The target is a cysteine hydrolase family protein from Luteibacter.

Target sequence: MSQTQDRPALLILDVFNTFDFPGGDALYRHALPAVDRIRRLRERFHRKRLPVIFVNDLLGHWEYGFDQLVDHVAASGPHGMSMVRALKPDERDLRLLKPRHSAFFETALPSLLHHLETRQIVVTGIAGDSCVLCTVLDAYVRGFEAIVPTDATASQTVERNDRVLAHLRETCAVRTPASADVLPD

Starting minibinder sequence: NILLEKADELIKRLEEFNVEVIRIPDEENDDLLVIIALKDDKGDVPEAVTIFYFGGKLTAVTGDGKFNEVITEENVDEKFEEIYEIFKKAQ

This is the structural model for those sequences.
């Protein structure tokens, strides 16, 4: 009987955003249902004492730490504020800033995952056809097993998101279950 | 208090459309953050509203930010009717 042999880490990508860019409103609207799925996954990972890692684009603010970036997003307007209120990290969460799309690129994530002895990652967040896609491809090249819950990612449209998930399933053997089926209680 | 009752009434009206209603607990002291997301036949989200109450102010913001209003006892009936009409047009 397997009790703890599959010990994934949850990655939450780029949920702290101002959405002040072309297409940002559409991304925000599509992210809203995913926020609840991500929140529920995070609670489940915390209950099972599994790692939760926020990895967020630094949004051009090389002078900020993670919590300063979150404060900046919350102050930017109602869209950013709602994301922060829904998902604000606490002392149980791990936090990384990233300069580019992939959560692995020029970050401590490879070292952190090695420290956690985790080879399986559950990748969530936005955008599905951008940072999620780049991160999952990078994970694949590095030999990680990635799981991308269908309802815990979002792109500017459902079609764009579904095309990415289909591609990842076909080319990288990525599993894309419903978030409710990831480590069910 | 009366504003929270009116918000619940609006949510019930919006449920005649294909919406997902998400209530997110506030970890601090404010206990209202509700998201109502309209879904179309493709599963896209053409419209959404976030209603949240903190610091003594109830605020409602649509997904494009064009509706962004502080809701008071004086304006609640008018403003919530505007939200209903926004969803009706977006369905």
């Amino acid at each position: 009987m397997s009790q703890t042999q599959d010990r994934p880490a949850l990655l939450i990508l780029d949920v702290f955003n101002t959405f002040d860019f072309p297409g940002g409103d559409a991304l925000y609207r599509h992210a809203l249902p995913a926020v609840d799925r991500i929140r529920r996954l995070r609670e489940r990972f915390h209950r099972k004492r599994l790692p939760v890692i926020f990895v967020n684009d630094l949004l051009g603010h090389w002078e900020y730490g993670f919590d300063q970036l979150v404060d900046h997003v919350a102050a930017s307007g109602p869209h950013g504020m709602s994301m922060v209120r829904a998902l604000k990290p606490d002392e149980r969460d791990l936090r990384l800033l990233k300069p580019r799309h992939s959560a692995f690129f020029e970050t401590a994530l490879p070292s952190l995952l090695h420290h956690l002895e985790t080879r399986q990652i559950v990748v969530t967040g936005i955008a599905g056809d951008s940072c999620v896609l780049c991160t999952v491809l990078d994970a694949y090249v590095r030999g990680f097993e990635a799981i991308v819950p269908t309802d815990a990612t979002a792109s500017q449209t459902v079609e764009r998101n579904d095309r990415v998930l289909a591609h990842l399933r076909e080319t990288c053997a990525v599993r894309t279950p419903a978030s409710a089926d990831v480590l069910p209680d | 208090n009366i504003l929270l009752e009116k918000a619940d009434e609006l949510i019930k009206r919006l449920e005649e459309f294909n919406v997902e209603v998400i209530r997110i607990p506030d970890e601090e002291n404010d206990d209202l953050l509700v998201i109502i997301a309209l879904k179309d036949d493709k599963g896209d989200v053409p419209e959404a509203v976030t209603i949240f109450y903190f610091g003594g102010k109830l605020t409602a913001v649509t997904g494009d930010g064009k509706f962004n209003e502080v809701i008071t006892e004086e304006n609640v009936d008018e403003k919530f009717e505007e939200i209903y009409e926004i969803f009706k047009k977006a369905q």

All structures and binding outcomes described here are computed predictions, with no measurements behind them.

## Trial 1: Position 47

The first replacement is E47Y, and its predicted effect is negative relative to the starting design, which serves as the template until a variant improves on it. Glu47, on the binder's third strand, only brushes the target's Arg29, and tyrosine does no more. The contacts do not explain the decline, although losing a negative charge near an arginine could contribute. The template keeps Glu47.

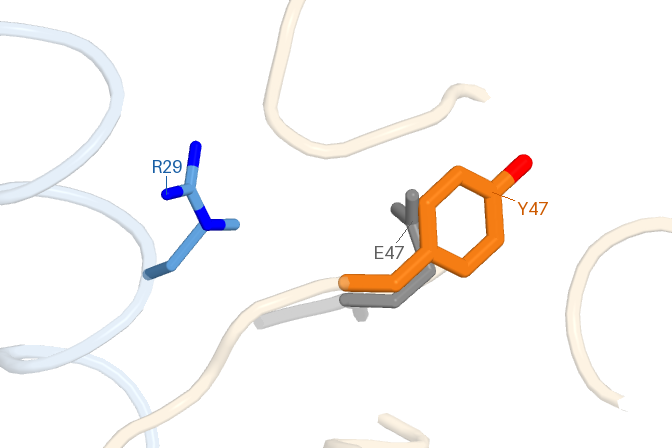
E47Y beside the target's Arg29, with the old side chain in gray, the new one in orange and target residues in blue. Each close-up shows one of several predicted models, with close polar atoms joined by dashes; the text goes by what most predictions agree on, which may be fewer bonds.

## Trial 2: Position 45

V45E is computed to be strongly unfavorable. In the template, the binder's loop residue Val45 rests against the target's Arg29 and His30 and hydrogen bonds to them through its backbone. With glutamate, the binder has no reliably predicted placement on the target.

An acid near an arginine can look attractive, but a charged group is costly to draw out of water unless it meets its partner in the right geometry. The compact, nonpolar valine probably fits this spot while holding the backbone in position. It stays.

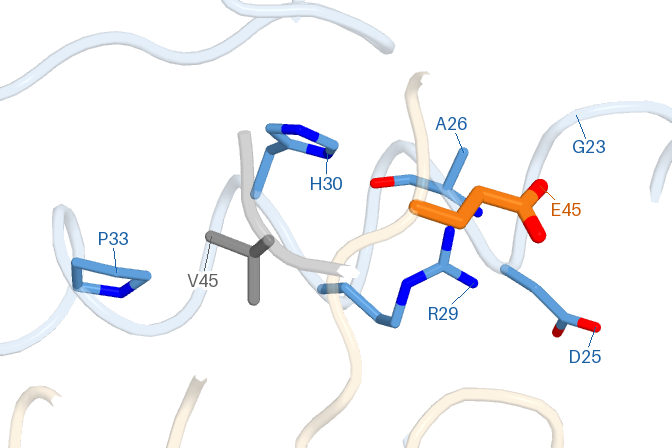
V45E laid onto the template's pose, among target residues including Asp25, Arg29, His30 and Pro33.

## Trial 3: Positions 46, 48 and 53

P46R, A48G and Y53F are made together, with a large negative predicted effect. All three binder positions have only marginal contacts. Arg46 grazes the target's Arg29 as proline did, Gly48 stays near Arg29 but loses alanine's faint contact with Leu32, and Phe53 does not maintain tyrosine's light touch on Arg85. The binder's Val45 gains contact with the target's Pro33.

Removing a proline and adding a glycine may loosen the loop and the strand after it, and the new arginine may repel Arg29. The causes cannot be separated, and none of the replacements is kept.

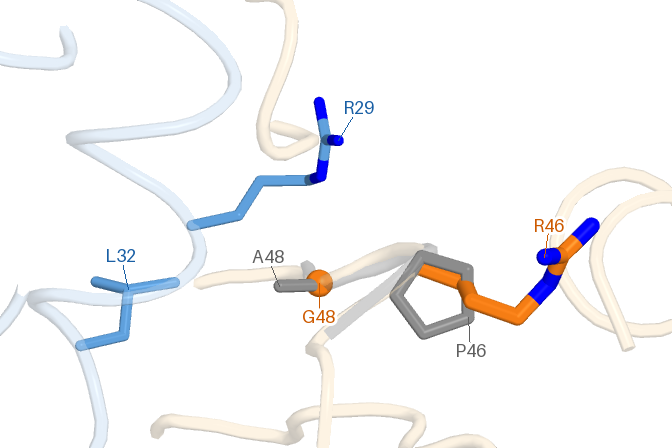
A48G and P46R near the target's Arg29 and Leu32.

## Trial 4: Positions 20, 44 and 61

Combining E20W, D44N and V61M is computed to be highly unfavorable. On the binder's first strand, Glu20 forms a salt bridge with the target's Arg37, though it also lies near the similarly charged Asp36. Tryptophan gives up this ion pair to lie against Pro33 and Arg37. In the binder's loop, Asn44 preserves aspartate's hydrogen bonds to the target's His30 and the backbone of Val158, but its side-chain packing shifts from Thr157 toward His30. On the fourth strand, Met61 meets the target's Pro78 just as valine did.

The lost salt bridge, the neutralized loop or the longer side chain at 61 could each be responsible. The template is unchanged.

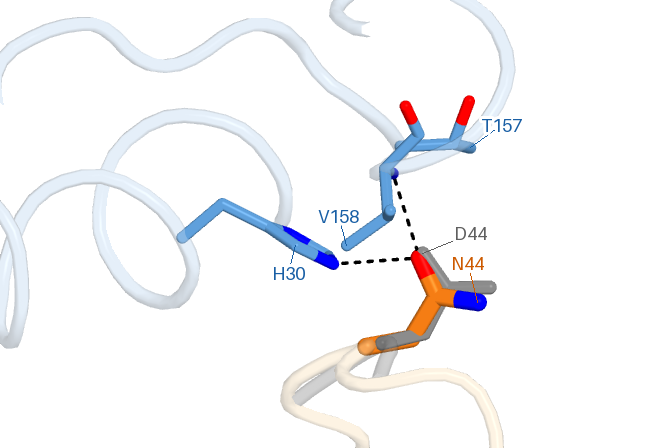
D44N with the target's His30, Thr157 and Val158.

## Trial 5: Position 54

For F54V, the predicted effect is positive. Phe54, on the binder's third strand, lies against the target's Arg85, whereas the smaller valine contacts Met81. The neighboring binder residue, Tyr53, gains a backbone hydrogen bond to Arg85.

Valine is well suited to a strand, and methionine offers it a nonpolar partner. Removing the ring may also give Arg85 room to approach the binder's backbone. This variant becomes the template.

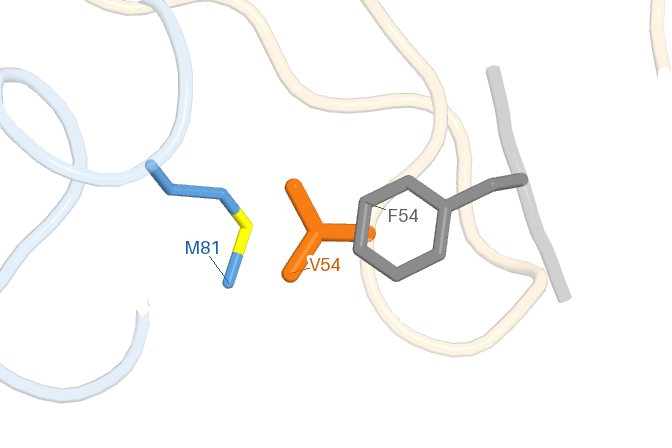
F54V near the target's Met81, with the old binder laid onto the new pose.

## Trial 6: Position 61

V61L has a strongly negative predicted effect. The binder's Val61 sits against the target's Pro78, and leucine keeps that contact while also reaching His79. Elsewhere, the hydrogen bond between the binder's Thr50 and the target's Tyr28 disappears.

A larger side chain can touch more of the target and still fit less well. Here the added bulk plausibly nudges the binder's sheet away from its preferred position. Val61 is retained.

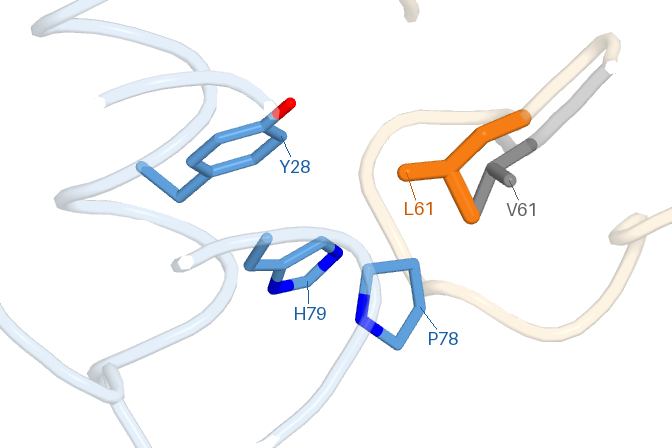
V61L with the target's Tyr28, Pro78 and His79.

## Trial 7: Position 48

With A48S, the predicted effect is neutral. Alanine on the binder's third strand is in slight contact with the target's Arg29 and Leu32, and serine adds only an equally slight approach to Tyr28.

Small shifts occur elsewhere. The binder's Phe52 gains contact with the target's Pro78, while its Ile22 loses Pro33 and its Asp44 loses Thr157. Its Glu20 and Lys39 come near target residues of their own charge, Asp36 and Arg37. Either small side chain seems acceptable at 48, and the template keeps alanine.

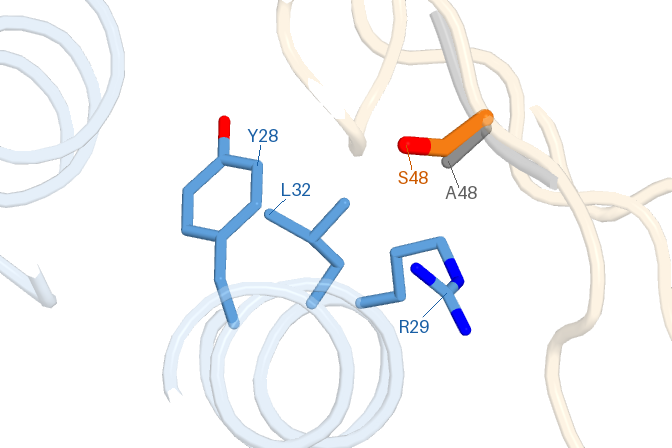
A48S near the target's Tyr28, Arg29 and Leu32.

## Trial 8: Position 64

The replacement D64E is computed to make little difference. Asp64, in a binder loop, skims the target's Asp25 and His79. Glutamate is longer by a methylene group and reaches Arg29, lying against it and forming a salt bridge. The binder's Thr62 also gains a backbone hydrogen bond to His79.

These additions bring no net predicted benefit, perhaps because an ion pair between flexible side chains barely repays the cost of ordering them and displacing water. Asp64 stays.

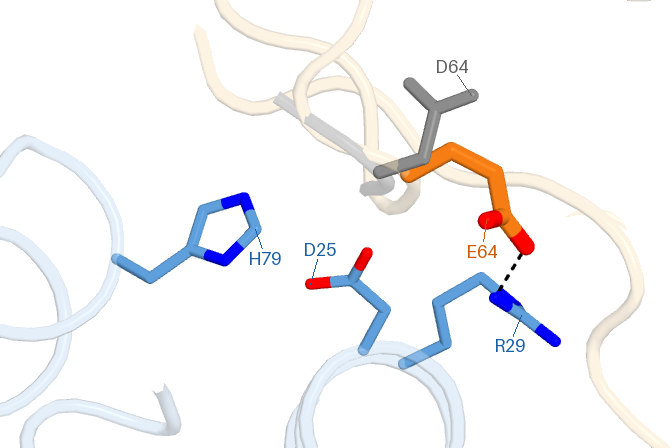
D64E with the target's Asp25, Arg29 and His79.

## Trial 9: Position 61

V61I is computed to be very unfavorable. Isoleucine contacts the target's Pro78 as valine does, but the hydrogen bond from the binder's Thr50 to Tyr28 is lost again, and the binder's Phe52 moves from the target's Met81 to Arg85.

Isoleucine preserves valine's branching next to the backbone, so this result points to size as the problem. It also agrees with the leucine variant and with the combination containing methionine. There appears to be no room for an extra carbon here, and the template keeps valine.

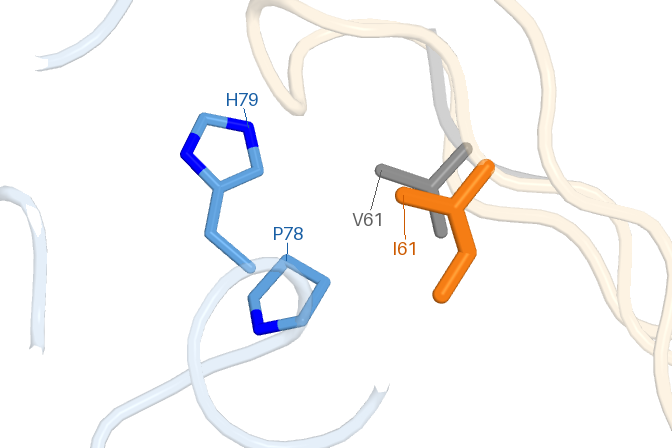
V61I beside the target's Pro78 and His79.

## Trial 10: Position 33

The predicted effect of L33F is positive. Leu33, on the binder's second strand, contacts the target's Arg85 and Ala86. Phenylalanine holds on to both and extends to Ser82.

These target residues lie on neighboring turns of a helix, where the short serine and alanine side chains leave an accessible surface. A flat ring probably covers that surface more fully while resting along the arginine. Phe33 is carried into the template.

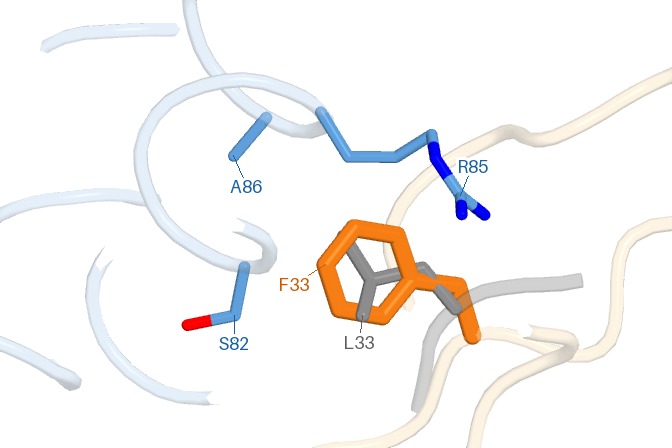
L33F against the target's Ser82, Arg85 and Ala86.

## Trial 11: Position 42

K42P is computed to be severely unfavorable. The binder's Lys42 makes only glancing contact with the target's Val158, yet the proline variant yields no dependable model of the complex.

The lost side-chain contact seems too small to account for this. Proline restricts backbone angles and lacks an amide hydrogen, so it may distort the loop that presents Asp44 and Val45 to the target. The replacement is discarded.

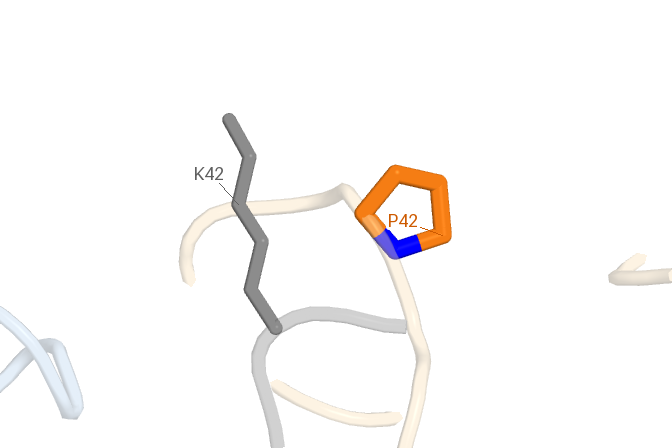
K42P laid onto the template's pose, with no target residue close enough to be drawn.

## Trial 12: Position 62

A large negative effect is predicted for T62M. Both threonine and methionine at this position on the binder's fourth strand are only just in contact with the target's His79. Farther away, the backbone hydrogen bond from the binder's Tyr53 to the target's Arg85 is lost.

The local contacts offer little explanation. Threonine favors strand geometry and may help position its neighbors Val61 and Gly63, the latter of which hydrogen bonds to His79 through its backbone. Thr62 remains.

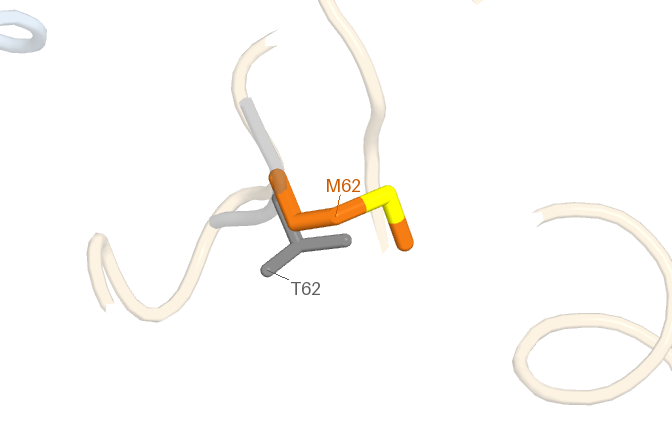
T62M, with no target residue close enough to be drawn.

## Trial 13: Positions 37, 44 and 52

Together, A37I, D44L and F52W are computed to be strongly unfavorable. In the template, Ala37 on the binder's second strand grazes the target's Pro33, and Phe52 on the third lies against Met81 and Ser82. The binder's Asp44 nestles among His30, Thr157 and Val158, with hydrogen bonds to His30 and the Val158 backbone. No trustworthy binding arrangement is predicted for the variant.

Leucine cannot make side-chain hydrogen bonds, while isoleucine and tryptophan add bulk that may crowd the interface. Any of these could matter, and all three replacements are dropped.

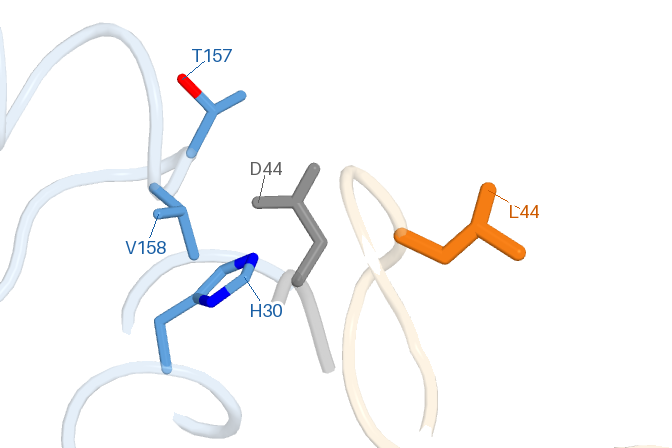
D44L with the target's His30, Thr157 and Val158.

## Trial 14: Position 52

F52D leaves predicted binding essentially unchanged. The binder trades phenylalanine's contacts with the target's Met81 and Ser82 for an aspartate that lies against Arg85 and forms a salt bridge with it. Meanwhile, the binder's Tyr53 loses its backbone hydrogen bond to Arg85, and its Ile24 loses contact with Ala86.

The new charge pairing appears to offset these losses, so very different side chains can serve about equally at this position. With no gain, the template retains Phe52.

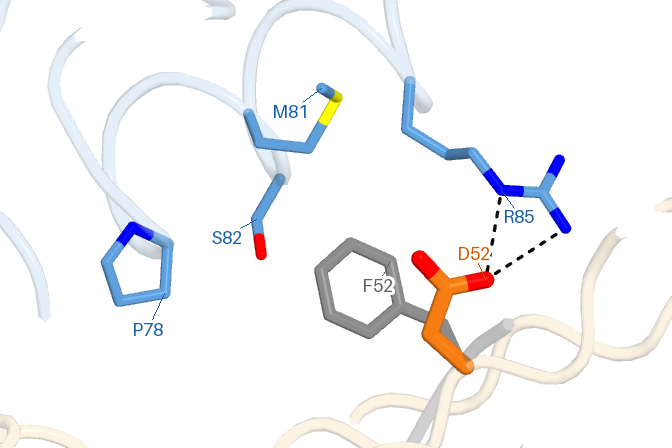
F52D with the target's Pro78, Met81, Ser82 and Arg85.

## Trial 15: Positions 33, 39 and 54

The combination of F33L, K39Y and V54E is computed to be favorable. Val54 has only a faint contact with the target's Arg85 in the current template, whereas glutamate lies against that arginine and forms a salt bridge. The restored Leu33 contacts Ser82, giving up phenylalanine's reach to Arg85 and Ala86. In a binder loop, Tyr39 brushes the target's Pro33 and Arg37, where lysine brushed only Pro33.

Elsewhere, the binder's Thr50 gains contact with the target's Leu32, and its Glu20 comes near Asp36 again. Its Asp26 loses a salt bridge to Arg85, while Ile22 and Pro25 lose their contacts with the target's Pro33 and Arg39, respectively.

Glu54 may be a better placed partner for Arg85 than Asp26, and removing Lys39 may ease repulsion near Arg37. No replacement can be credited alone, especially since Phe33 was preferred in the earlier setting. All three enter the template.

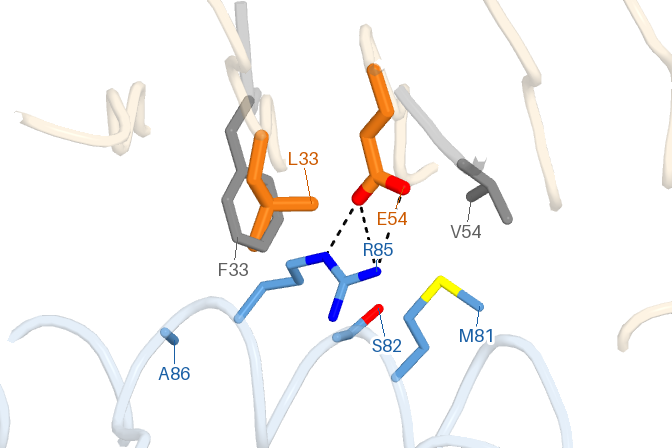
F33L and V54E with the target's Met81, Ser82, Arg85 and Ala86.

## Trial 16: Position 24

I24V is computed to be roughly neutral. Ile24, on the binder's first strand, spans the target's Arg39 and Ala86, and the shorter valine reaches only Arg39. The Ala86 contact therefore seems to contribute little. The template keeps isoleucine.

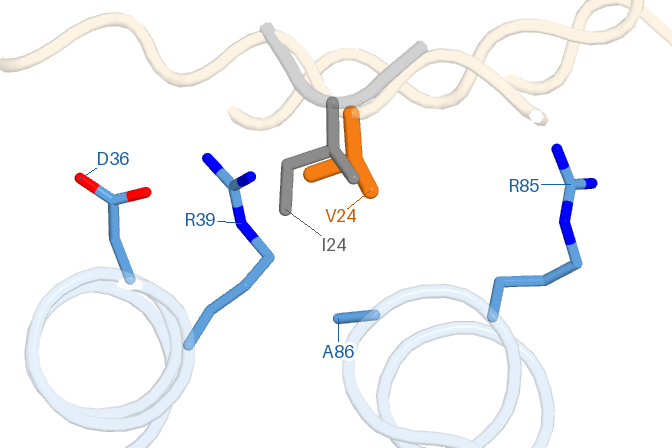
I24V near the target's Asp36, Arg39, Arg85 and Ala86.

## Trial 17: Positions 45, 48 and 50

For V45Y, A48R and T50M in combination, the predicted effect is sharply negative. In the template, the binder's Val45 sits against the target's Arg29 and His30, Ala48 lightly touches Arg29 and Leu32, and Thr50 rests on Leu32. The variant cannot be placed on the target with any certainty.

Each replacement enlarges a side chain facing the same helical stretch, and Arg48 also brings a positive charge toward Arg29. Crowding and repulsion are plausible causes, though their shares are unknown. None of the three is adopted.

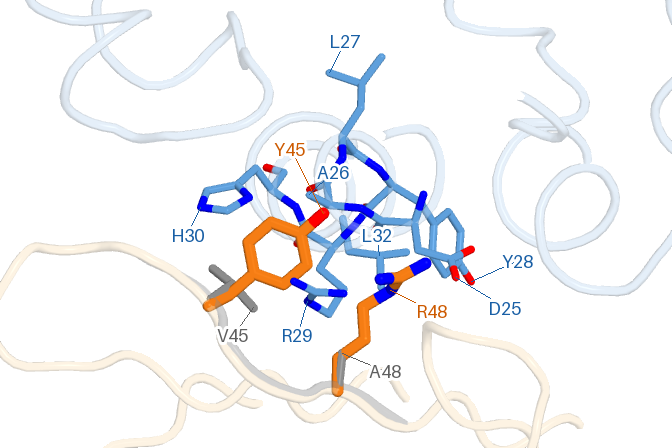
V45Y and A48R laid onto the template's pose, near target residues including Tyr28, Arg29, His30 and Leu32.

## Trial 18: Position 63

G63E has a negative predicted effect. Gly63, in the loop after the binder's fourth strand, forms a backbone hydrogen bond with the target's His79. Glutamate makes no consistent contact with the target. Having no side chain probably lets glycine approach closely or adopt the backbone angles this bond requires, and it is retained.

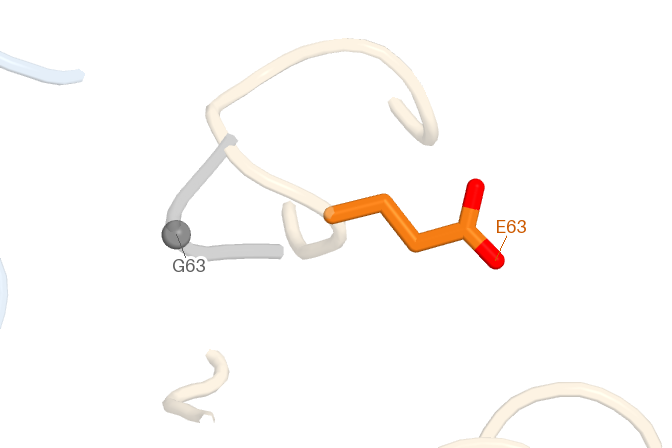
G63E with the old binder laid onto the new pose and no target residue close enough to be drawn.

## The final design

The best design overall is the template from trial 15: NILLEKADELIKRLEEFNVEVIRIPDEENDDLLVIIALYDDKGDVPEAVTIFYEGGKLTAVTGDGKFNEVITEENVDEKFEEIYEIFKKAQ

It differs from the start only by K39Y and F54E, since position 54 passes through valine and position 33 returns to leucine. Its predicted binding is much better than that of the starting design, and its interface is modelled with confidence.

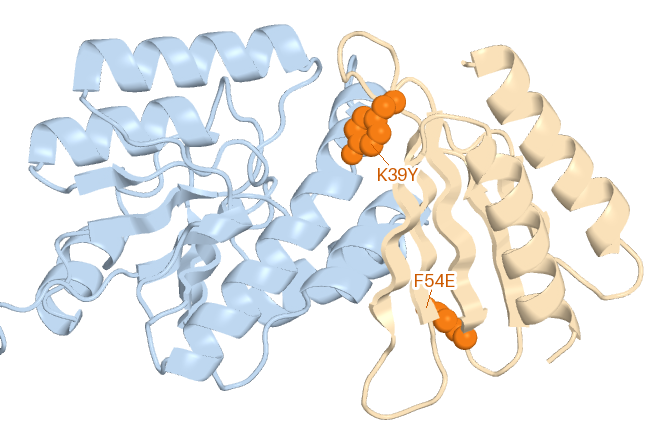
The final complex, with the target in pale blue, the binder in pale orange and the side chains that differ from the start as orange spheres.

## What this target wants

The predictions favor a sheet of mostly modest side chains laid across the target's helices. Binder residues Ile22, Ile24, Leu33 and Ile35 supply aliphatic surfaces against the target's Asp36, Arg39, Ser82 and Leu32, respectively, and Thr50 also meets Leu32. Phe52 covers Pro78, Met81 and Ser82. There is latitude for valine at 24, serine at 48 and aspartate at 52, and phenylalanine at 33 is favorable alongside Val54.

Acidic partners for the target's arginines feature in the best design, with Glu20 paired to Arg37 and Glu54 to Arg85. An additional salt bridge is no guarantee of improvement, as Glu64 shows.

The predictions are most demanding around the target's Arg29 and His30 and its Pro78 and His79. The first site favors an undisturbed binder loop, with Asp44 hydrogen bonding to His30 and the Val158 backbone and a compact, nonpolar Val45 beside it. The second favors Val61, Thr62 and Gly63 as they are. The changes to avoid are proline at 42, glutamate at 45 or 63, tyrosine at 47, methionine at 62, anything larger than valine at 61, and the simultaneous enlargement of several side chains facing Arg29 and Leu32.